Shaping an antibody Fv against a yippee-like protein

The surface covered by this antibody was a patchwork of loops, strands and helical turns, where exposed hydrophobic side chains lay among charged ones. It belonged to Protein yippee-like, from seed plants. All structures here were computed, and every verdict on binding is a prediction drawn from a modelled interface, with nothing measured.

The target sequence: MAGVIGPRLYSCCNCRNEVAVHDDVISKTFQGGNGRAFLFSHAMNVVVGLKEDRQLMTGLHTVADVYCSDCREVLGWKYERAYEETQKYKEGKFILEKSKIVKENW

The starting Fv: VH: EVQLVESGGGLVQPGRSLRLSCTASGFDFDEYNMSWVRQAPGKGLEWVAEIKYEVEKEHTEYAESVKGRFTISRDDSKSIVYLQMNSLRTEDTALYYCTRVSPKPVGRISDGNLAMDVWGKGTTVTVSS VL: DIQMTQSPSSVSASVGDRVTITCRASQSIRSFLNWYQQKPGKAPKLLIYAASNLQSGVPSRFSGSGSGTDFTLTISSLQPEDFASYFCQQHYSSRYTFGGGTKVEME

Predicted starting complex, target first:
């Protein structure tokens, strides 16, 4: 057991289902309605909900809510499409809200 | 309590160098972008530089007036932001503020909205012959 | 860089007056505009973010409006503690810029 180091993880706050790894964090400077949020390049064990077009301060986007696959807790959202060129780096990426995830293996 | 404390200011001759430090406390430092803003005596505010959180590399941006001369850096283990100022000029004379750049909420999905919501008291740099 | 033009540069006003300060951007910045207050000898303080949203702890007599290129900060009834300088700041660009400031002073 000593000397075996798994990846640093984030888990669902409700059921501890593993939903992301720390190495996939792109940015920590996002904000959701429930506080701070992190942008991830990948999320696991999630369900992506219905797509909706939203006019954000950064322009028109297509977004979808993101749910824990086990307990259905809403964890954040996914950027499906960004219509502004400066915002396209977000396409296919996941926001997980800090209040909805807990650190695991840290 | 959230605090930013600047240090390292002083009187220097043109062409010399100075390093400013900003010590942060009371918040999760590695989750915030950090900035320097300066104010010349009797004048307005001028943004100088910013350093962001990034997974693989620190990302920096500079005002045109200081680009190539100033370098912003951070040490997350110590919660310190630095401003290395080289080739100082008399027009760099100012009170230098450290600021925390925070995302601010606009609705449930908030995106790209940033503001300098914490400021230090500043440290004075005087560049004079 | 995006230039921010504030007017007026100074205002003489009395307690109870309505004060309006304007800020104009050289290109559209959508609503990516912040307002700061600075009292003499003190660091600036965030008042308003995203053009119209009050920062926590800011009195409701302060309000902001505008989008695109034209923005307004309004103090509905000036109080003694509101004599200060006010700065707008855009963050639409990665290179932030401030307006030149407006000094609100006692008549």
């Amino acid at each position: 057991m000593a000397g075996v180091i798994g990846p640093r993880l984030y888990s669902c706050c409700n059921c501890r289902n593993e939903v992301a790894v720390h190495d996939d964090v792109i940015s920590k400077t996002f904000q959701g309605g429930n506080g701070r949020a992190f942008l991830f390049s990948h999320a696991m064990n999630v369900v992506v909900g219905l797509k909706e077009d939203r006019q954000l301060m950064t322009g028109l986007h297509t977004v979808a809510d993101v749910y824990c696959s086990d307990c259905r807790e809403v964890l954040g959202w996914k950027y499906e499409r960004a219509y502004e060129e400066t915002q396209k780096y977000k396409e296919g990426k996941f926001i997980l809200e800090k209040s909805k995830i807990v650190k695991e293996n840290w | 309590e959230v605090q930013l404390v600047e240090s390292g200011g002083g009187l220097v001759q043109p062409g010399r160098s100075l390093r400013l430090s900003c010590t942060a406390s009371g918040f999760d430092f590695d989750e915030y972008n950090m900035s320097w803003v300066r104010q010349a005596p009797g004048k307005g505010l001028e943004w100088v530089a910013e350093i962001k959180y990034e997974v693989e590399k620190e990302h920096t941006e500079y005002a045109e007036s200081v680009k190539g001369r100033f370098t912003i850096s951070r040490d997350d283990s110590k919660s310190i932001v630095y401003l290395q100022m080289n080739s100082l000029r008399t027009e760099d004379t100012a009170l230098y503020y450290c600021t925390r750049v925070s995302p601010k909420p606009v609705g449930r999905i908030s995106d790209g909205n940033l503001a300098m919501d914490v400021w230090g008291k500043g440290t004075t740099v005087t560049v004079s012959s | 860089d995006i230039q921010m033009t504030q007017s007026p540069s100074s205002v003489s006003a009395s307690v109870g007056d309505r004060v309006t300060i304007t800020c104009r951007a050289s290109q559209s910045i959508r609503s990516f505009l912040n307002w700061y207050q600075q009292k003499p000898g003190k660091a600036p303080k965030l008042l308003i973010y995203a053009a119209s949203n009050l920062q926590s702890g800011v009195p409701s007599r302060f309000s902001g409006s505008g989008s695109g290129t034209d923005f307004t900060l309004t103090i509905s009834s000036l109080q003694p503690e509101d004599f200060a300088s006010y700065f707008c700041q855009q963050h639409y660009s990665s290179r932030y810029t401030f307006g030149g400031g407006t000094k609100v002073e006692m008549e």

HC and LC mark the binder's heavy and light chains, each numbered sequentially, and unprefixed residues belong to the target. At the outset, the acidic CDR-H1 faced K28 and K98, CDR-H3 reached from Q31 across to L56 and W77, and the light chain covered M57 and T58. Each round was built on, and compared with, the best design so far, called the template.

1. HC P105→E + LC S31→T gave a far poorer predicted binder. The CDR-H3 proline had rested against Q31, while the CDR-L1 serine had only grazed M57. The variant could not be placed reliably on the target, so there were no new contacts to read, and neither substitution could be blamed alone.

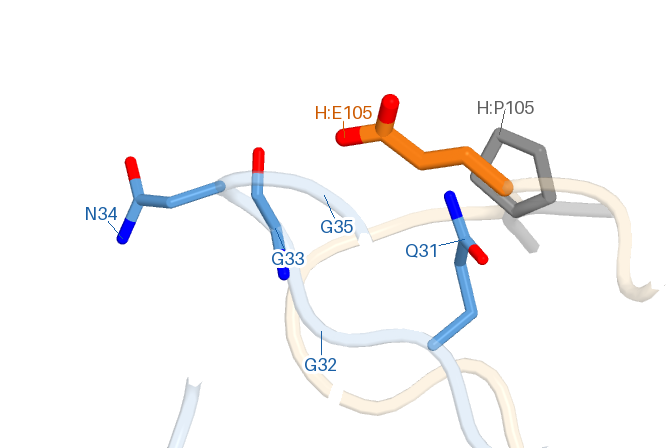
HC P105→E near Q31, G32 and G33, with the old side chain gray, the new one orange and target residues blue. Only one of the repeated predictions is pictured each time, with dashes for its possible hydrogen bonds; a bond that most other predictions lack is treated as absent in the text.

2. HC Y53→W left predicted binding about the same. In CDR-H2, the tyrosine had lain against S27 and K28, whereas the larger indole met V25, I26 and K28. This looked like an even trade, and the starting design remained the template.

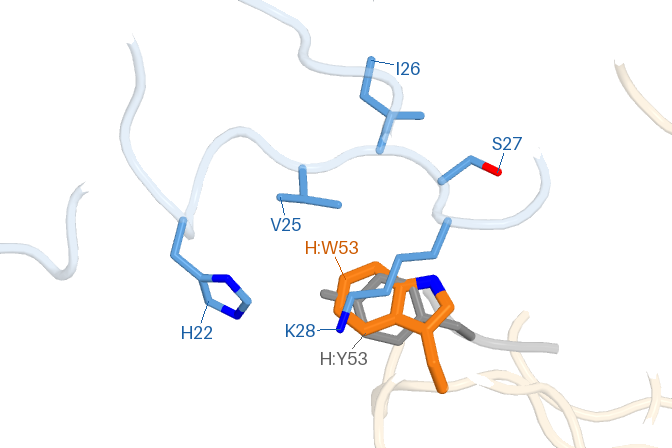
HC Y53→W beside V25, I26, S27 and K28.

3. With HC E31→Q + HC V55→F, the modelled interface deteriorated sharply. The CDR-H1 glutamate had paired with K98, touched K28 and F38, and hydrogen-bonded through its backbone to R36. The CDR-H2 valine had merely brushed V25 and I26. No dependable binding mode emerged, and the lost charge, the added bulk or both could have been responsible.

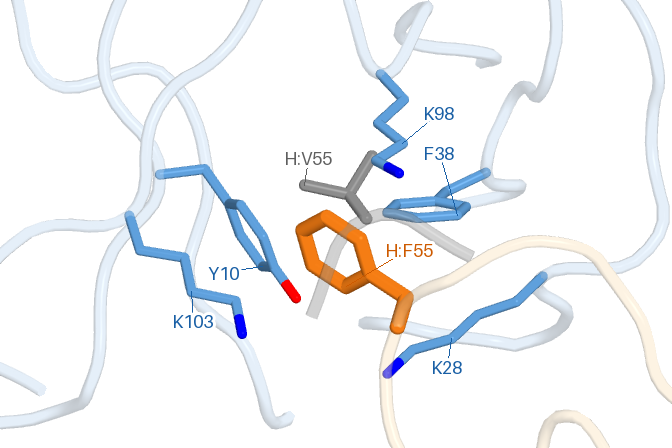
HC V55→F with Y10, K28, F38 and K98, the old binder overlaid on the new pose.

4. HC E54→F + HC V55→N was predicted to strengthen binding. The glutamate had lacked a steady partner, but the phenylalanine settled against I26, S27 and Y89, a plausible home for an aromatic ring. Next door, the asparagine formed a main-chain hydrogen bond with I26, although HC Y53 lost contact with S27. Both substitutions entered the template.

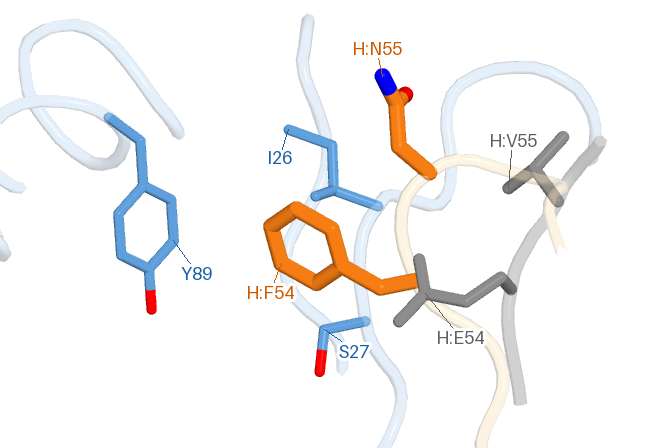
HC E54→F + HC V55→N near I26, S27 and Y89, the old binder overlaid on the new pose.

5. HC D30→N was predicted to weaken binding greatly. This CDR-H1 aspartate had formed a salt bridge with K28, and the variant found no trustworthy placement. Asparagine has nearly the same shape without the charge, which suggested that the charge mattered.

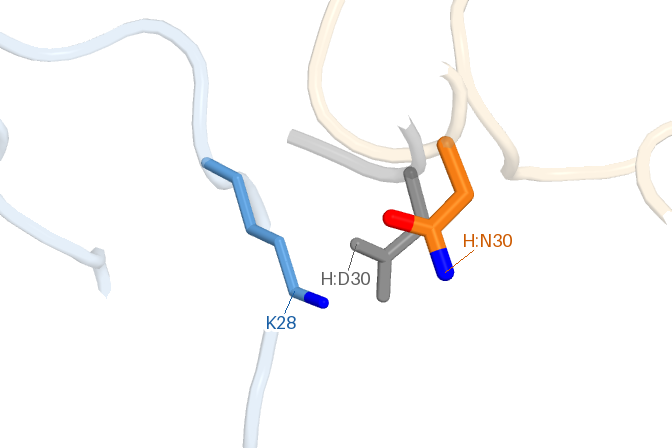
HC D30→N beside K28.

6. HC Y53→W + HC I109→Y produced a better predicted binder. In CDR-H3, the tyrosine kept the isoleucine's contacts with L56, V63 and W77, reached R54 and hydrogen-bonded to D65. A ring tipped with a hydroxyl seemed well suited to this hydrophobic patch with a polar rim. HC Y53 had by then no steady contact, whereas its replacement met V25 and I26, and HC N55 also nestled against I26. The credit could not be divided, and both substitutions were carried forward.

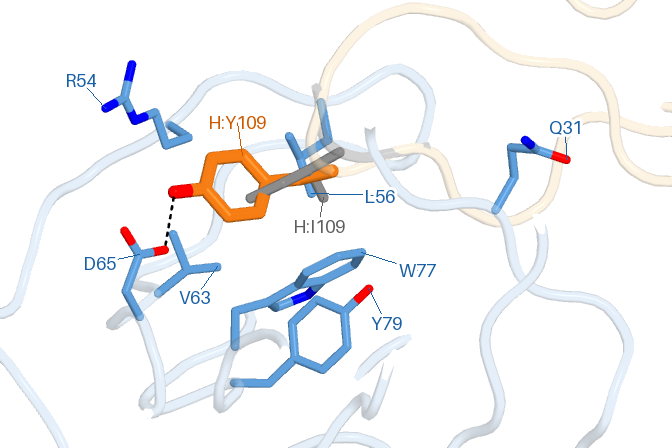
HC I109→Y among R54, L56, V63, D65 and W77.

7. After HC D30→G + LC R30→L, the modelled interface deteriorated severely. Glycine gave up the salt bridge to K28, and nearby HC D28 lost its own to K98. In CDR-L1, leucine still touched E84 but could not reproduce the arginine's ion pair with it, or its hydrogen bond to the T58 backbone. Lost charge pairing was a likely cause, though each chain's share was unknown.

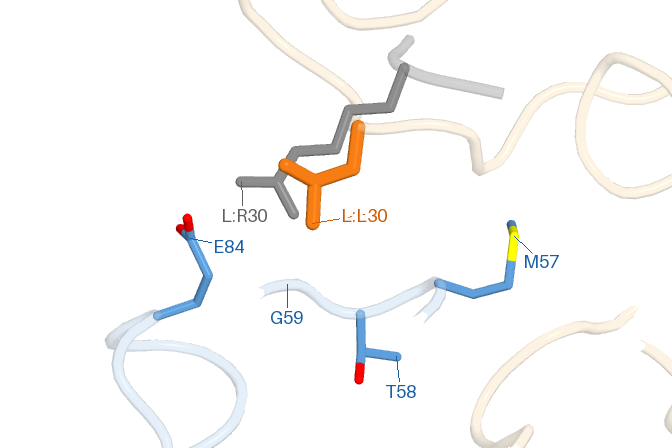
LC R30→L near M57, T58, G59 and E84.

8. With HC S110→N, the modelled interface improved. The serine had lain against Q31, bonded backbone to backbone, while the asparagine instead touched L56 and hydrogen-bonded to the M57 backbone. Its CDR-H3 neighbours adjusted too: HC R108 moved its backbone bond from G33 to G32 and met W77, HC Y109 gained a backbone bond to Y79, and HC D111 lost hydrogen bonds to T58 and Y79. The benefit may have come from this wider resettling of the loop. The variant became the template.

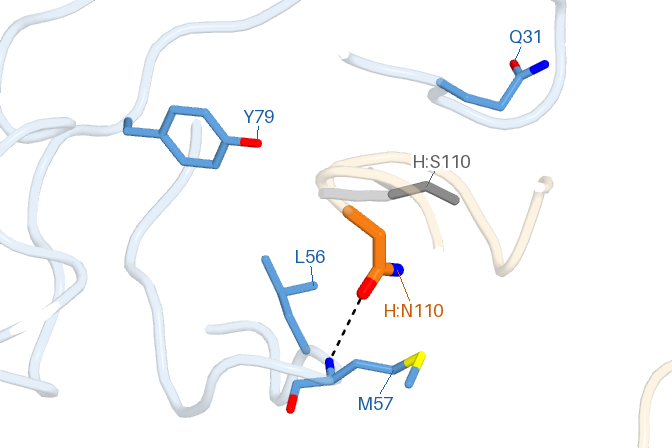
HC S110→N with Q31, L56, M57 and Y79.

9. HC Y109→G made a much poorer predicted binder. The tyrosine had spanned R54, L56, V63, D65 and W77, whereas glycine only skimmed the site. HC R108 also lost its links to G32 and E97. Removing the ring probably both uncovered the patch and loosened the loop.

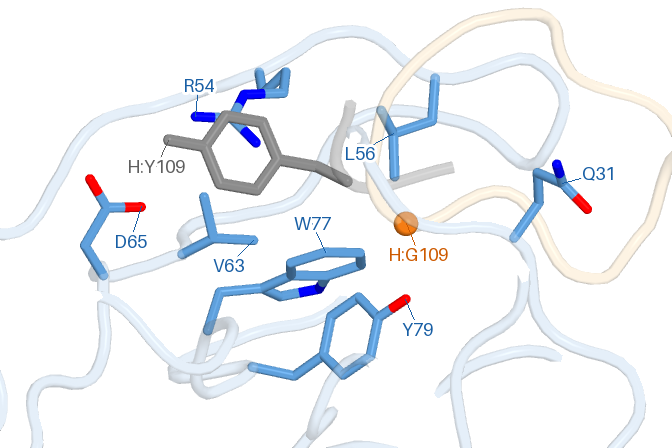
HC Y109→G facing R54, L56, D65, W77 and Y79.

10. HC N55→L was predicted to weaken binding markedly. Leucine kept both the backbone bond and the contact with I26, so its own contacts did not explain the result. Elsewhere, HC W53 came away from V25 and I26, hinting that leucine disturbed the arrangement of CDR-H2.

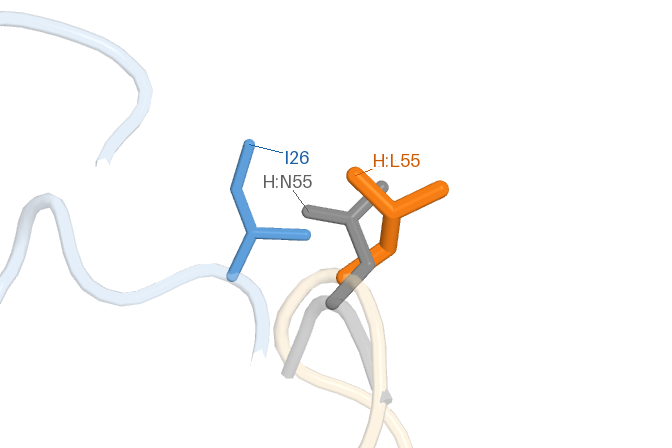
HC N55→L beside I26.

11. For HC Y109→V, the outcome was a far poorer predicted binder. Valine retained L56 and W77, but gave up R54, V63 and the hydrogen bonds to D65 and Y79. HC R108 also ended up near the like-charged R54. A small hydrophobic side chain apparently could not replace the tyrosine's reach and polar tip.

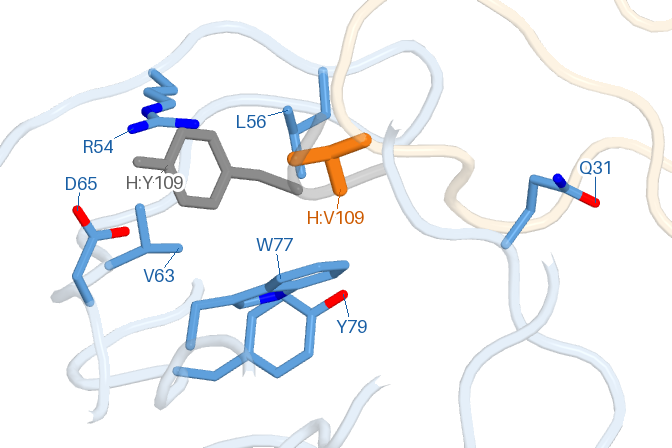
HC Y109→V among R54, L56, V63, D65 and W77.

12. HC P105→A caused the modelled interface to deteriorate greatly. Alanine touched Q31 just as proline had, but backbone bonds from HC R108 to G32 and from HC D111 to Q31 disappeared. Proline restricts backbone rotation, so its value may have lain in holding CDR-H3 in shape.

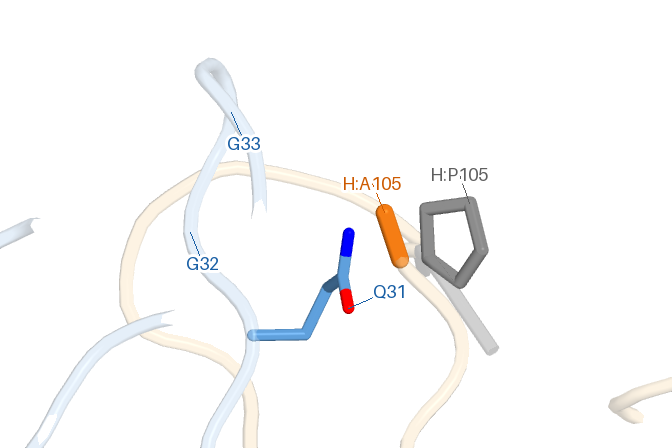
HC P105→A next to Q31, G32 and G33.

13. HC N33→L was predicted to weaken binding substantially. In CDR-H1, leucine made fuller contact with T29, which the asparagine had scarcely reached. Yet CDR-H3 lost backbone bonds to Q31 and G32, and HC R108 left W77. The local gain seemed to come at the expense of the neighbouring loop.

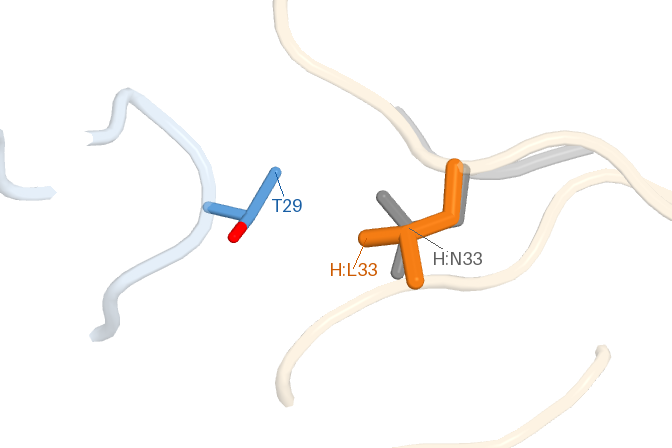
HC N33→L beside T29.

14. HC K104→S + HC R108→Y yielded a poorer predicted binder. At HC 104, lysine and serine alike only brushed Q31. At HC 108, tyrosine kept G32 and W77, added N34 and hydrogen-bonded to E97, but the arginine's salt bridges to D65 and E97 and its bond to the G76 backbone were gone. That acidic pair plausibly preferred a positive partner, although neither substitution was tested alone.

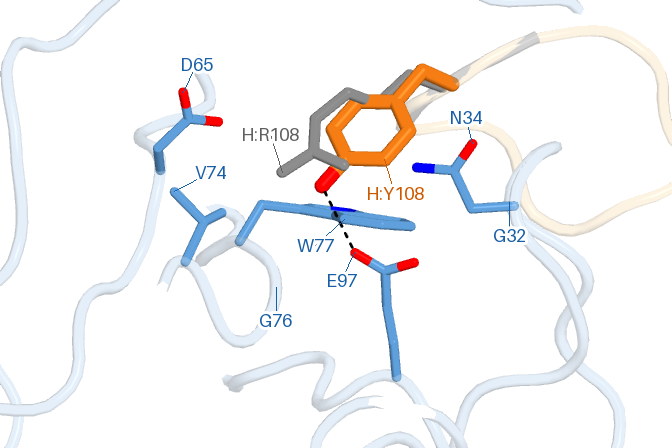
HC R108→Y with G32, N34, D65, W77 and E97.

15. With HC F54→E, the modelled interface deteriorated steeply. Restoring the original glutamate removed the ring's contacts with I26, S27 and Y89, and HC N55 lost its hold on I26. This single reversal supported a real role for the phenylalanine, probably as an anchor for CDR-H2.

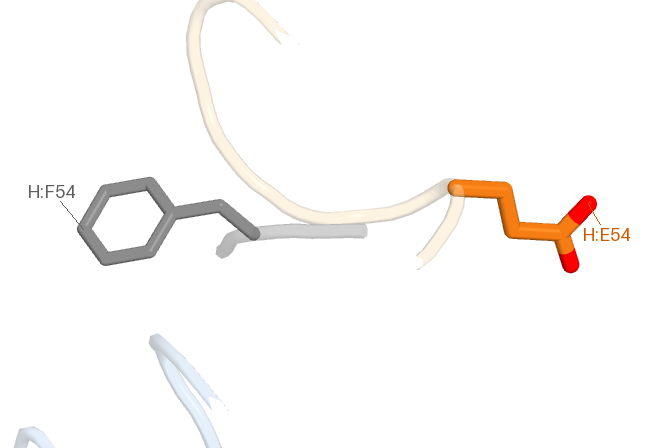
HC F54→E, the old binder overlaid on the new pose, with no target residue drawn.

16. HC Y109→L + HC D111→F resulted in a much poorer predicted binder. Leucine touched R54, L56 and W77 but lacked the tyrosine's hydrogen bonds. Phenylalanine spread across F30, Q31, W77 and I95, while the aspartate's salt bridge to K90 and backbone bond to Q31 vanished. The new hydrophobic contact apparently did not repay the polar interactions lost across the pair.

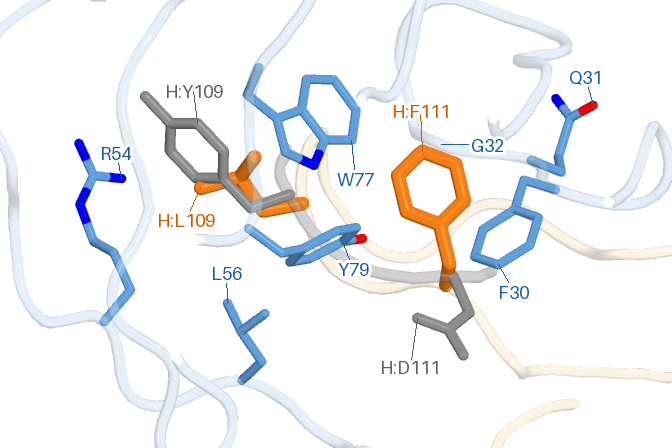
HC Y109→L + HC D111→F among F30, Q31, R54, L56 and W77.

The best design overall was the template from round 8, a far better predicted binder than the start, with a confidently modelled interface. It carried HC Y53→W + HC E54→F + HC V55→N + HC I109→Y + HC S110→N.

Its sequence: VH: EVQLVESGGGLVQPGRSLRLSCTASGFDFDEYNMSWVRQAPGKGLEWVAEIKWFNEKEHTEYAESVKGRFTISRDDSKSIVYLQMNSLRTEDTALYYCTRVSPKPVGRYNDGNLAMDVWGKGTTVTVSS VL: DIQMTQSPSSVSASVGDRVTITCRASQSIRSFLNWYQQKPGKAPKLLIYAASNLQSGVPSRFSGSGSGTDFTLTISSLQPEDFASYFCQQHYSSRYTFGGGTKVEME

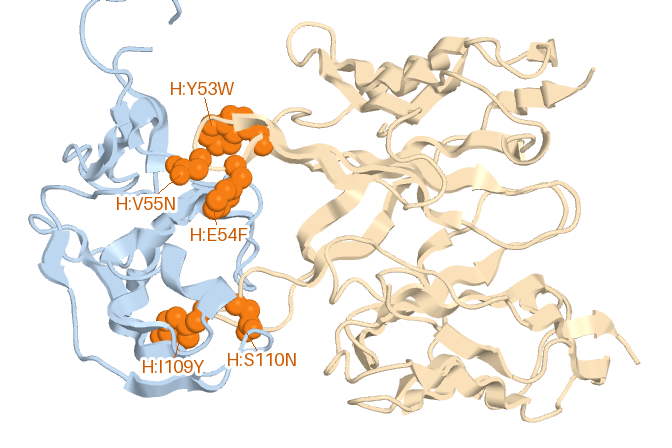
The whole final complex, with the target pale blue, the binder pale orange and side chains differing from the start as orange spheres.

Taken together, the predictions favored aromatic anchors surrounded by matched charges. The anchors were phenylalanine at HC 54, against I26 and Y89, and tyrosine at HC 109, covering L56 and W77 while bonding to D65. Asparagine suited HC 55 and HC 110, whereas tryptophan at HC 53 showed no benefit on its own.

Among the charges, the clearest case was an acid at HC 30 facing K28. Paired substitutions also suggested keeping acids at HC 31 and HC 111, opposite K98 and K90, and arginines at HC 108 and LC 30, opposite the target's carboxylates. The predictions argued against neutralizing those pairs, shrinking HC 109, replacing the proline at HC 105, or putting leucine at HC 33 or HC 55, even where the local contact survived.